# Mutating a nanobody against a HigA antidote protein

The target is an addiction module antidote protein of the HigA family, from Betaproteobacteria.

Target sequence: MNALNHPHPGLILREDVIVPLGLTVGDAVEKLGMSRTAFSRVINAKAGISPDLAIRLETAGISSARFWIALQAEYDLEKAKQHKQPKVARLMVKPALT

Starting nanobody, numbered sequentially along the chain: QVQLQESGGGLVQPGGSLRLSCAASGFPFKFYNMYWVRQAPEKGLEWVSTIIAEDGSTYYKDSVKGRFTVSRDNAKNTLYLQMNSLKPEDAAQYYCAKGPILPGSNPGSLSNIDYRGQGTQVTVSS

The predicted pose of the binder on its target:
């Protein structure tokens, strides 16, 4: 779990799915059809959950692909908000509510 | 850094109603299954209700079915328990709880829970 708000989705996959199911990395990669190196990077928070992995997790019966893609997208958005953004002008010319 | 803060408990007469709230922070709330559990004095922890994040399915302990309704507002990171027709046996400390994304095969299992709040007291006077 990271220190701020949301843990990296790869750590969620490890702690909430892989560990509770008692799967080794070897078992997991065999069932998911991916390389050990690629999977290890995900569960060690060195890579995000790709759409391909999200589809494979759904096929393997672990939530839906949309669930995993959304989880990753919210993490990425939160990480991006940690950086200072430049001043951005509105693309719409009319006043916005709130 | 997971925080769950329950509120809305109090004293009611039998047949009365209460609505509990649970404010959540420190985790991506909308992706997690959420639970209500309770503990009466000198008794063990008891599962009450579950709401599943992915499809919104709800599950209830048999003794509260038809009287309690669990719901959530993902925009406000808040879990609710509407309790109607309260009985003396419902008196307990009520806890909001979260589990991992992939729960066990039984949505009513206490083993699904990895964190709970400090609770809010519900007292039903006769």

Every structure and binding outcome here is predicted rather than measured.

## G26S, P100T, I101L and S105P

Problem: What, is the predicted binding consequence of these four nanobody mutations?

Solution: Improvement, and a large one, making this variant the incumbent. In CDR3, I101 lies against target I12, D16 and F67. L101 gives up I12 and a backbone hydrogen bond to D16, but reaches target V17 and W68, so leucine may fit this hydrophobic patch better. T100 loses proline's contact with target D16, while binder K98 gains a salt bridge there. In CDR1, S26 adds a backbone hydrogen bond to target N5. Position 105 makes no lasting contact. No mutation earns the credit alone.

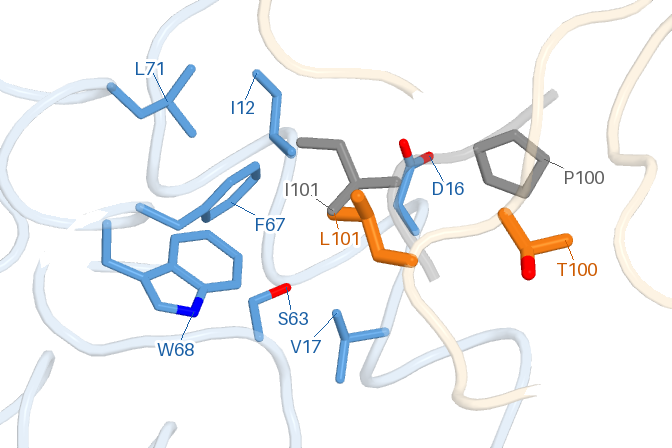
I101L and P100T near target D16, V17, F67 and W68, with old side chains gray, new ones orange and target residues blue. The close-ups each come from a single predicted structure, whose polar contacts are dashed; only those that persist from model to model count as bonds in the text.

## S26G and P105G

Problem: Are S26G and P105G likely to make the binder stickier?

Solution: No, predicted binding is about the same, and the incumbent stays. G26 loses the hydrogen bond to target N5, and position 105 remains unengaged. Neither that bond nor the proline appears essential.

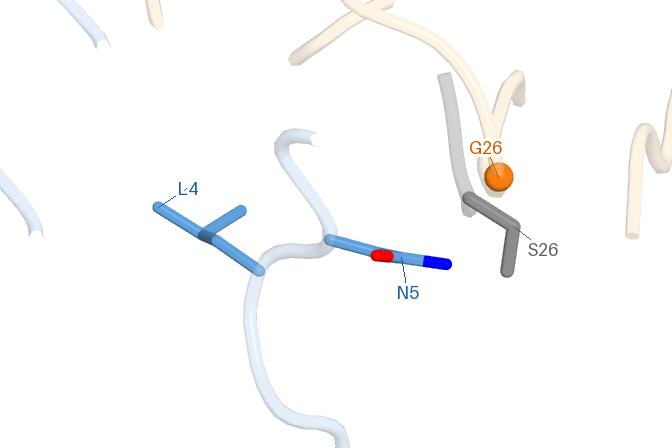
S26G beside target L4 and N5.

## S26I and F27L

Problem: Does the S26I, F27L variant bind more tightly than the incumbent?

Solution: No, predicted binding is weaker. I26 keeps the backbone hydrogen bond to target N5, and L27 adds another where F27 only grazes the surface. Binder L102 also gains contact with target P20. These contacts do not explain the decline.

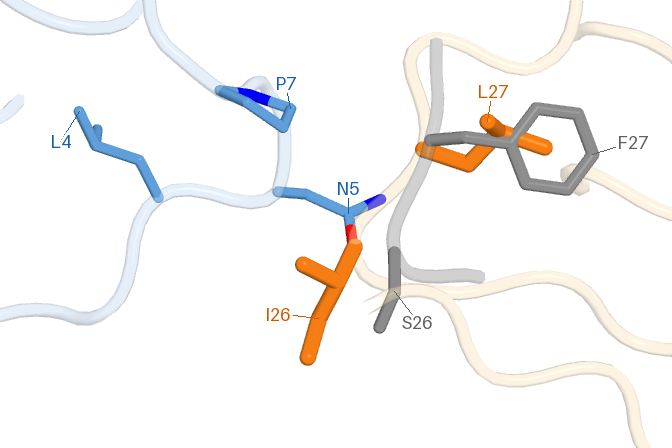
S26I and F27L beside target L4, N5 and P7.

## S26F, F31S, Y32F and K98S

Problem: Should we expect this variant to keep, gain or lose binding?

Solution: Expect a large loss. The variant cannot be placed reliably, so the clues come from the incumbent. There, F31 rests against target F67, A70, L71 and E74, a surface serine is too small to cover. Y32F removes the hydroxyl available for hydrogen bonding to target D16, and K98S removes the charge that pairs with it. Any of these losses could matter.

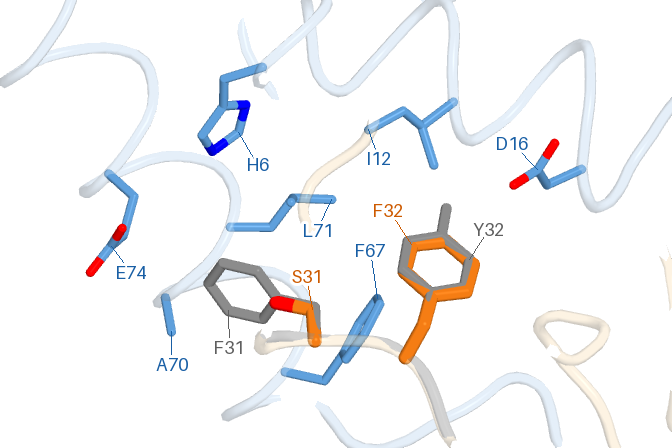
F31S and Y32F, overlaid on the incumbent's pose, near target D16, F67, L71 and E74.

## P28L and L102I

Problem: Which word describes the predicted effect of P28L with L102I?

Solution: Decline, a steep one, with no dependable binding geometry. The incumbent's P28 nestles against target H6, I12 and L71, and its L102 against target V17 and L21. Both replacements are hydrophobic, which suggests that shape matters: leucine lacks proline's backbone-constraining ring, and isoleucine branches closer to the backbone than leucine.

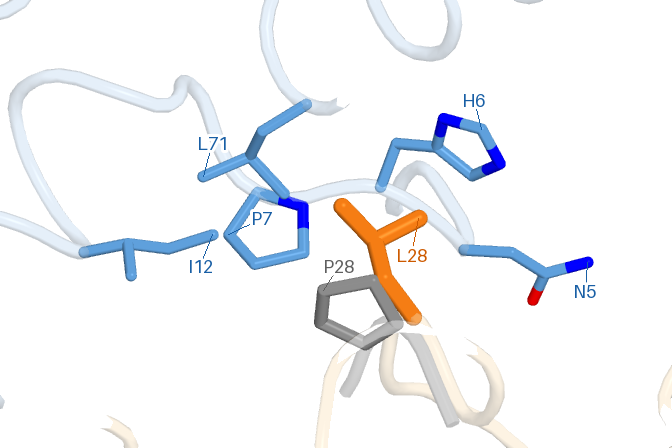
P28L among target H6, P7, I12 and L71.

## F27K and L102Y

Problem: Is the binder likely to be stickier with F27K and L102Y?

Solution: No, it is predicted to be far less sticky, and its placement is uncertain. Tyrosine may be too bulky for L102's spot against target V17 and L21. F27 only brushes the target, but a new charge there could also contribute.

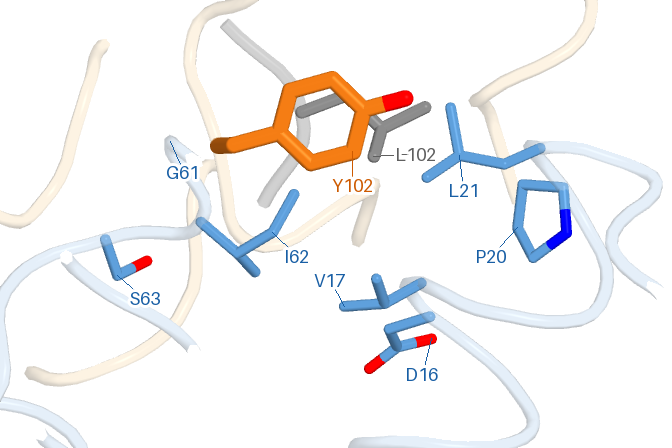
L102Y near target V17, P20, L21 and I62.

## S26A and F31H

Problem: Do S26A and F31H tighten binding relative to the incumbent?

Solution: No, computed binding is far weaker, and no trustworthy complex emerges. Since position 26 tolerates glycine, suspicion falls on F31H. Histidine keeps a ring but is more polar, probably a poor match for target F67, A70 and L71.

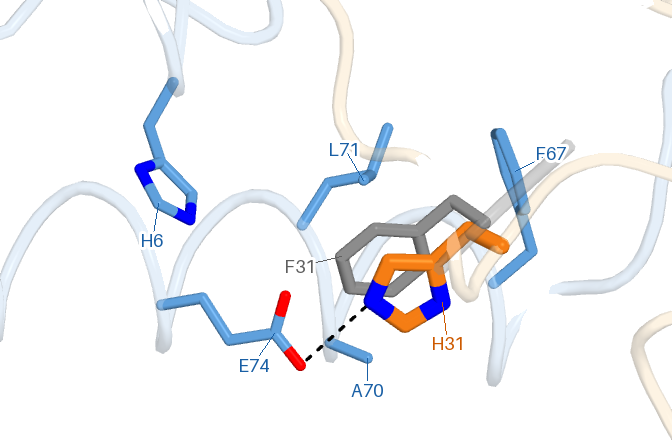
F31H facing target F67, A70, L71 and E74.

## S26R, P28K, Y32N and L101I

Problem: Is this combination expected to keep, gain or lose binding?

Solution: It is expected to lose heavily, and its contacts cannot be assigned with confidence. P28K brings a charge to where proline meets target I12 and L71, Y32N shortens a partner of target D16, and L101I undoes an earlier mutation. Their effects cannot be separated from each other or from S26R.

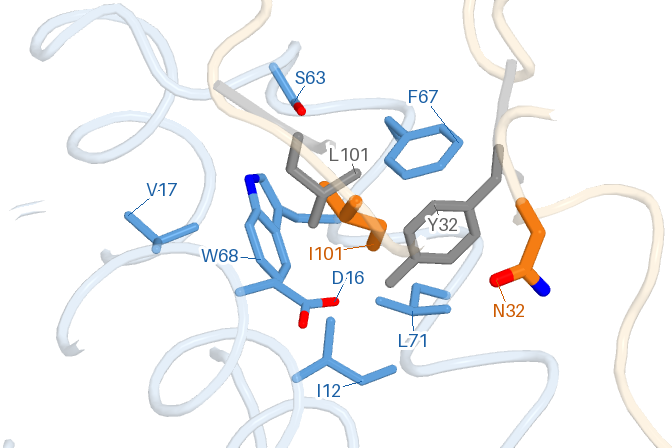
L101I and Y32N near target I12, D16, F67 and W68.

## S26A and L101H

Problem: What is predicted for binding with S26A and L101H?

Solution: Decline, by a wide margin, with no settled orientation on the target. The incumbent's L101 touches target D16, V17, F67 and W68. A flat, polar histidine plausibly fits this mostly greasy site poorly, although S26A may share the blame.

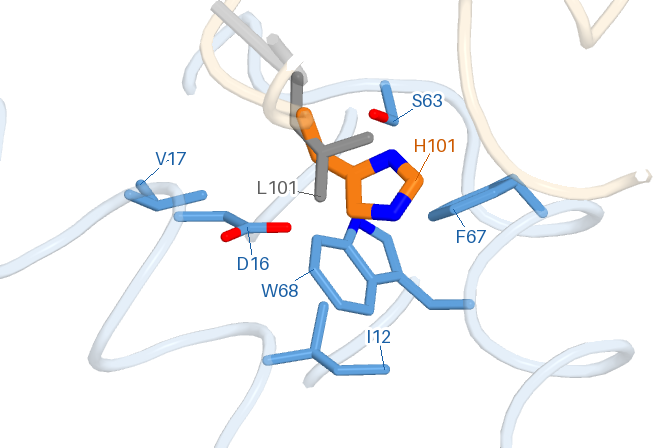
L101H among target D16, V17, F67 and W68.

## S26G, T100Q, L101I and P105S

Problem: Are these four mutations likely to make a stickier binder?

Solution: No, the prediction is far less sticky. I101 keeps target D16, F67 and W68 but misses V17, Q100 merely skims D16, and binder K98 loses its salt bridge. G26 also drops the bond to target N5. Because changing positions 26 and 105 earlier makes little difference, positions 100 and 101 are the likelier cause.

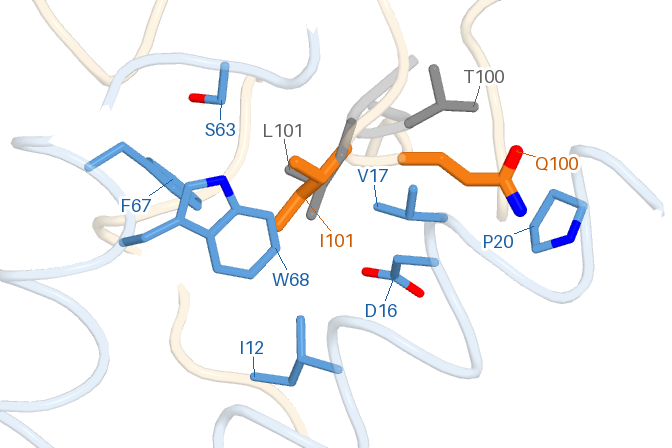
L101I and T100Q near target D16, V17, P20, F67 and W68.

## K98N and L101R

Problem: Does the K98N, L101R variant hold the target more tightly than the incumbent?

Solution: No, modelled binding is far weaker, with no convincing arrangement of the pair. Neutral asparagine cannot replace K98's salt bridge to target D16. Arginine offers a positive charge nearby, but burying it beside target V17, F67 and W68 is probably costly.

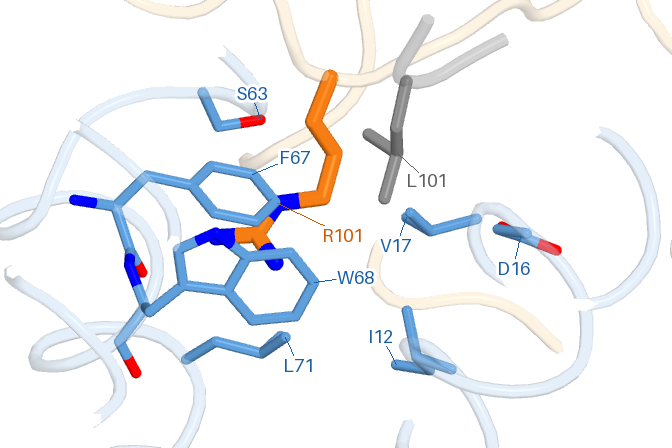
L101R, overlaid on the incumbent's pose, among target D16, V17, F67 and W68.

## N106D and D114N

Problem: Would we expect N106D with D114N to keep, gain or lose binding?

Solution: A gain is predicted, and this variant becomes the incumbent. Binder D114 holds a negative charge close to target D16. N114 is similar in size but neutral, and hydrogen bonds to D16 instead. Binder T100 now reaches target P20, F27 forms a backbone hydrogen bond with target N5, and L101 forms one with target D16 while losing V17.

Position 106 has no lasting contact before or after, so relief of charge repulsion is the likeliest explanation, though D114N is not tested alone.

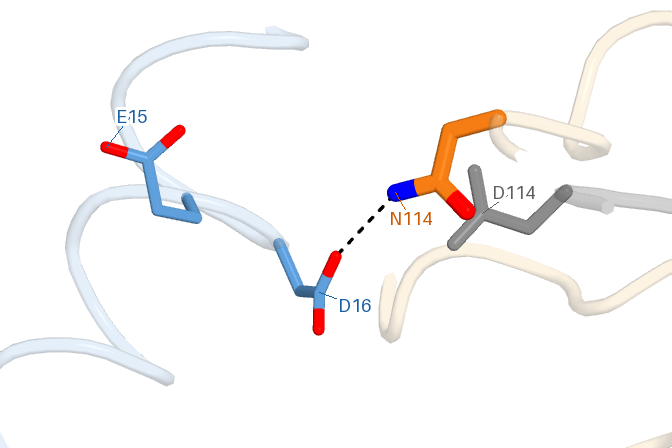
D114N beside target E15 and D16.

## F31L and Y32N

Problem: What verdict sums up the modelled effect of F31L and Y32N?

Solution: Decline. L31 retains target F67 but lets go of A70, L71 and E74. N32 still hydrogen bonds to target D16 but lacks tyrosine's packing against it, and binder F27 loses its bond to target N5. A new bond from N114 to the backbone of target E15 apparently fails to compensate.

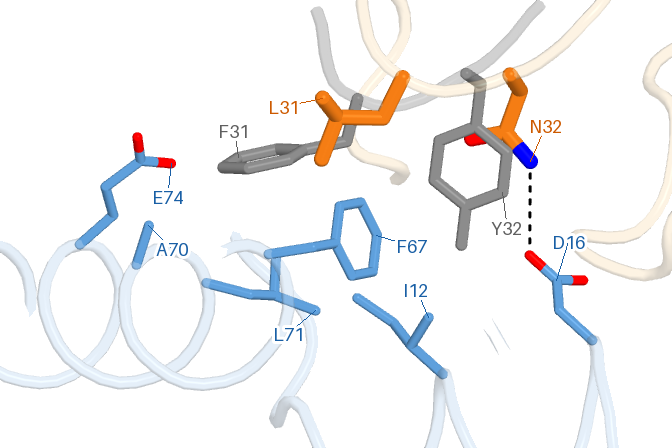
F31L and Y32N near target D16, F67, A70, L71 and E74.

## S26G, T100Y, P105G and N114D

Problem: Is this variant likely to be stickier toward the target?

Solution: No, it is predicted to be much less sticky, with no clear binding position. N114D restores the negative charge beside target D16, and tyrosine may crowd T100's place against target D16 and P20. Earlier designs dock with D114, so that charge alone probably does not explain the result.

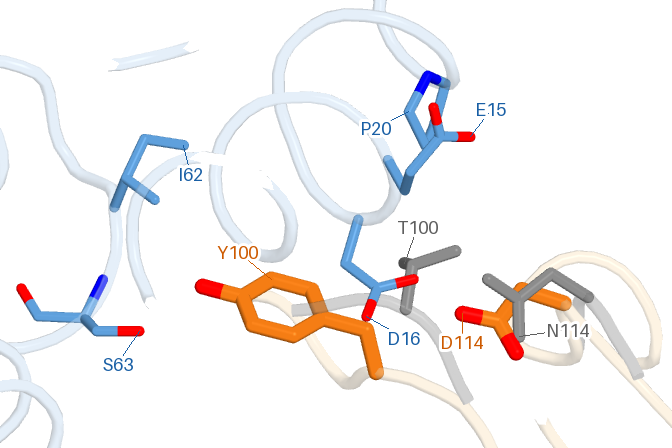
T100Y and N114D, overlaid on the incumbent's pose, near target E15, D16 and P20.

## F27T and F31I

Problem: Do F27T and F31I give tighter binding than the incumbent?

Solution: Yes, predicted binding is tighter, and this variant takes over as incumbent. T27 preserves the backbone hydrogen bond to target N5, which needs no aromatic ring, and binder P28 gains contact with target P7. I31 keeps only target F67, just as L31 does in a losing variant, so its contacts do not explain the gain. The two beta-branched residues may help CDR1 settle differently.

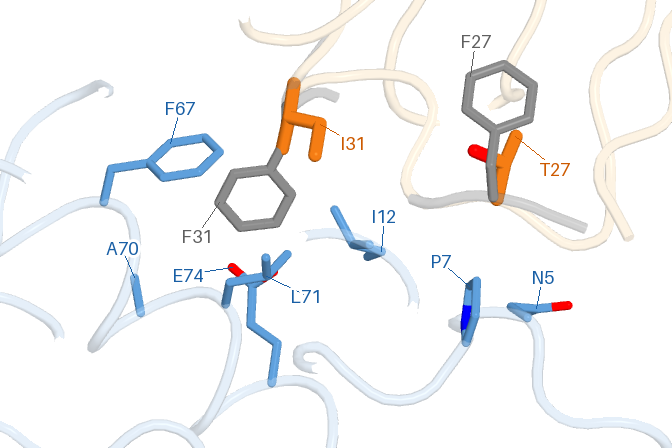
F31I and F27T near target N5, P7, F67 and L71.

## S26N and Y32R

Problem: Is the S26N, Y32R variant expected to keep, gain or lose binding?

Solution: It is expected to lose a great deal. Position 26 stays at the fringe of the interface. R32 forms a salt bridge with target D16 in place of tyrosine's hydrogen bond and packing, but binder L101 and N114 both lose their hydrogen bonds to D16. Arginine seems to disrupt a network worth more than the new charge pair.

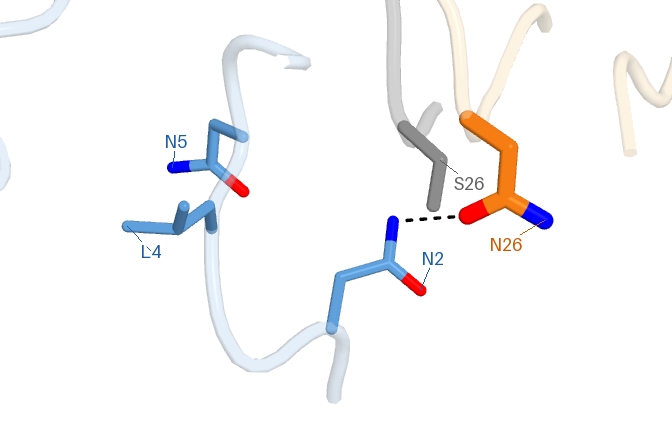
S26N beside target N2, L4 and N5.

## What this target wants from a binder

The best design is the F27T, F31I incumbent, which also carries G26S, P100T, I101L, S105P, N106D and D114N. Its interface is confidently modelled, and its predicted binding is far better than the starting nanobody's.

Final sequence: QVQLQESGGGLVQPGGSLRLSCAASSTPFKIYNMYWVRQAPEKGLEWVSTIIAEDGSTYYKDSVKGRFTVSRDNAKNTLYLQMNSLKPEDAAQYYCAKGTLLPGPDPGSLSNINYRGQGTQVTVSS

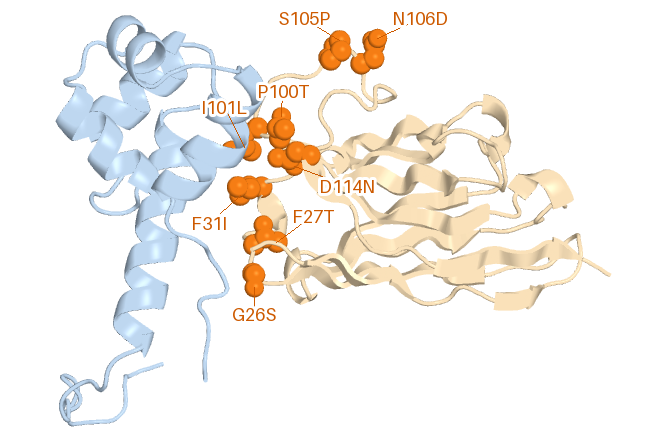
The final complex, with the target pale blue, the binder pale orange and side chains that differ from the start as orange spheres.

The predictions favor surrounding target D16 with compatible partners: binder K98 for a salt bridge, Y32 and neutral N114 for hydrogen bonds, and the backbone of L101.

They also favor well-fitted hydrophobic side chains: L101 against target F67 and W68, L102 against target V17, P20 and L21, P28 against target H6, P7 and I12, and I31 against target F67. Compact T100 meets target D16 and P20, T27's backbone bonds to target N5, and K30, never varied, pairs with target E74.

The predictions disfavor variants with polar or charged residues at binder positions 28, 31 or 101, tyrosine at 100 or 102, an acid at 114, arginine at 32, or no lysine at 98. Since every variant combines mutations, each of these preferences is an inference.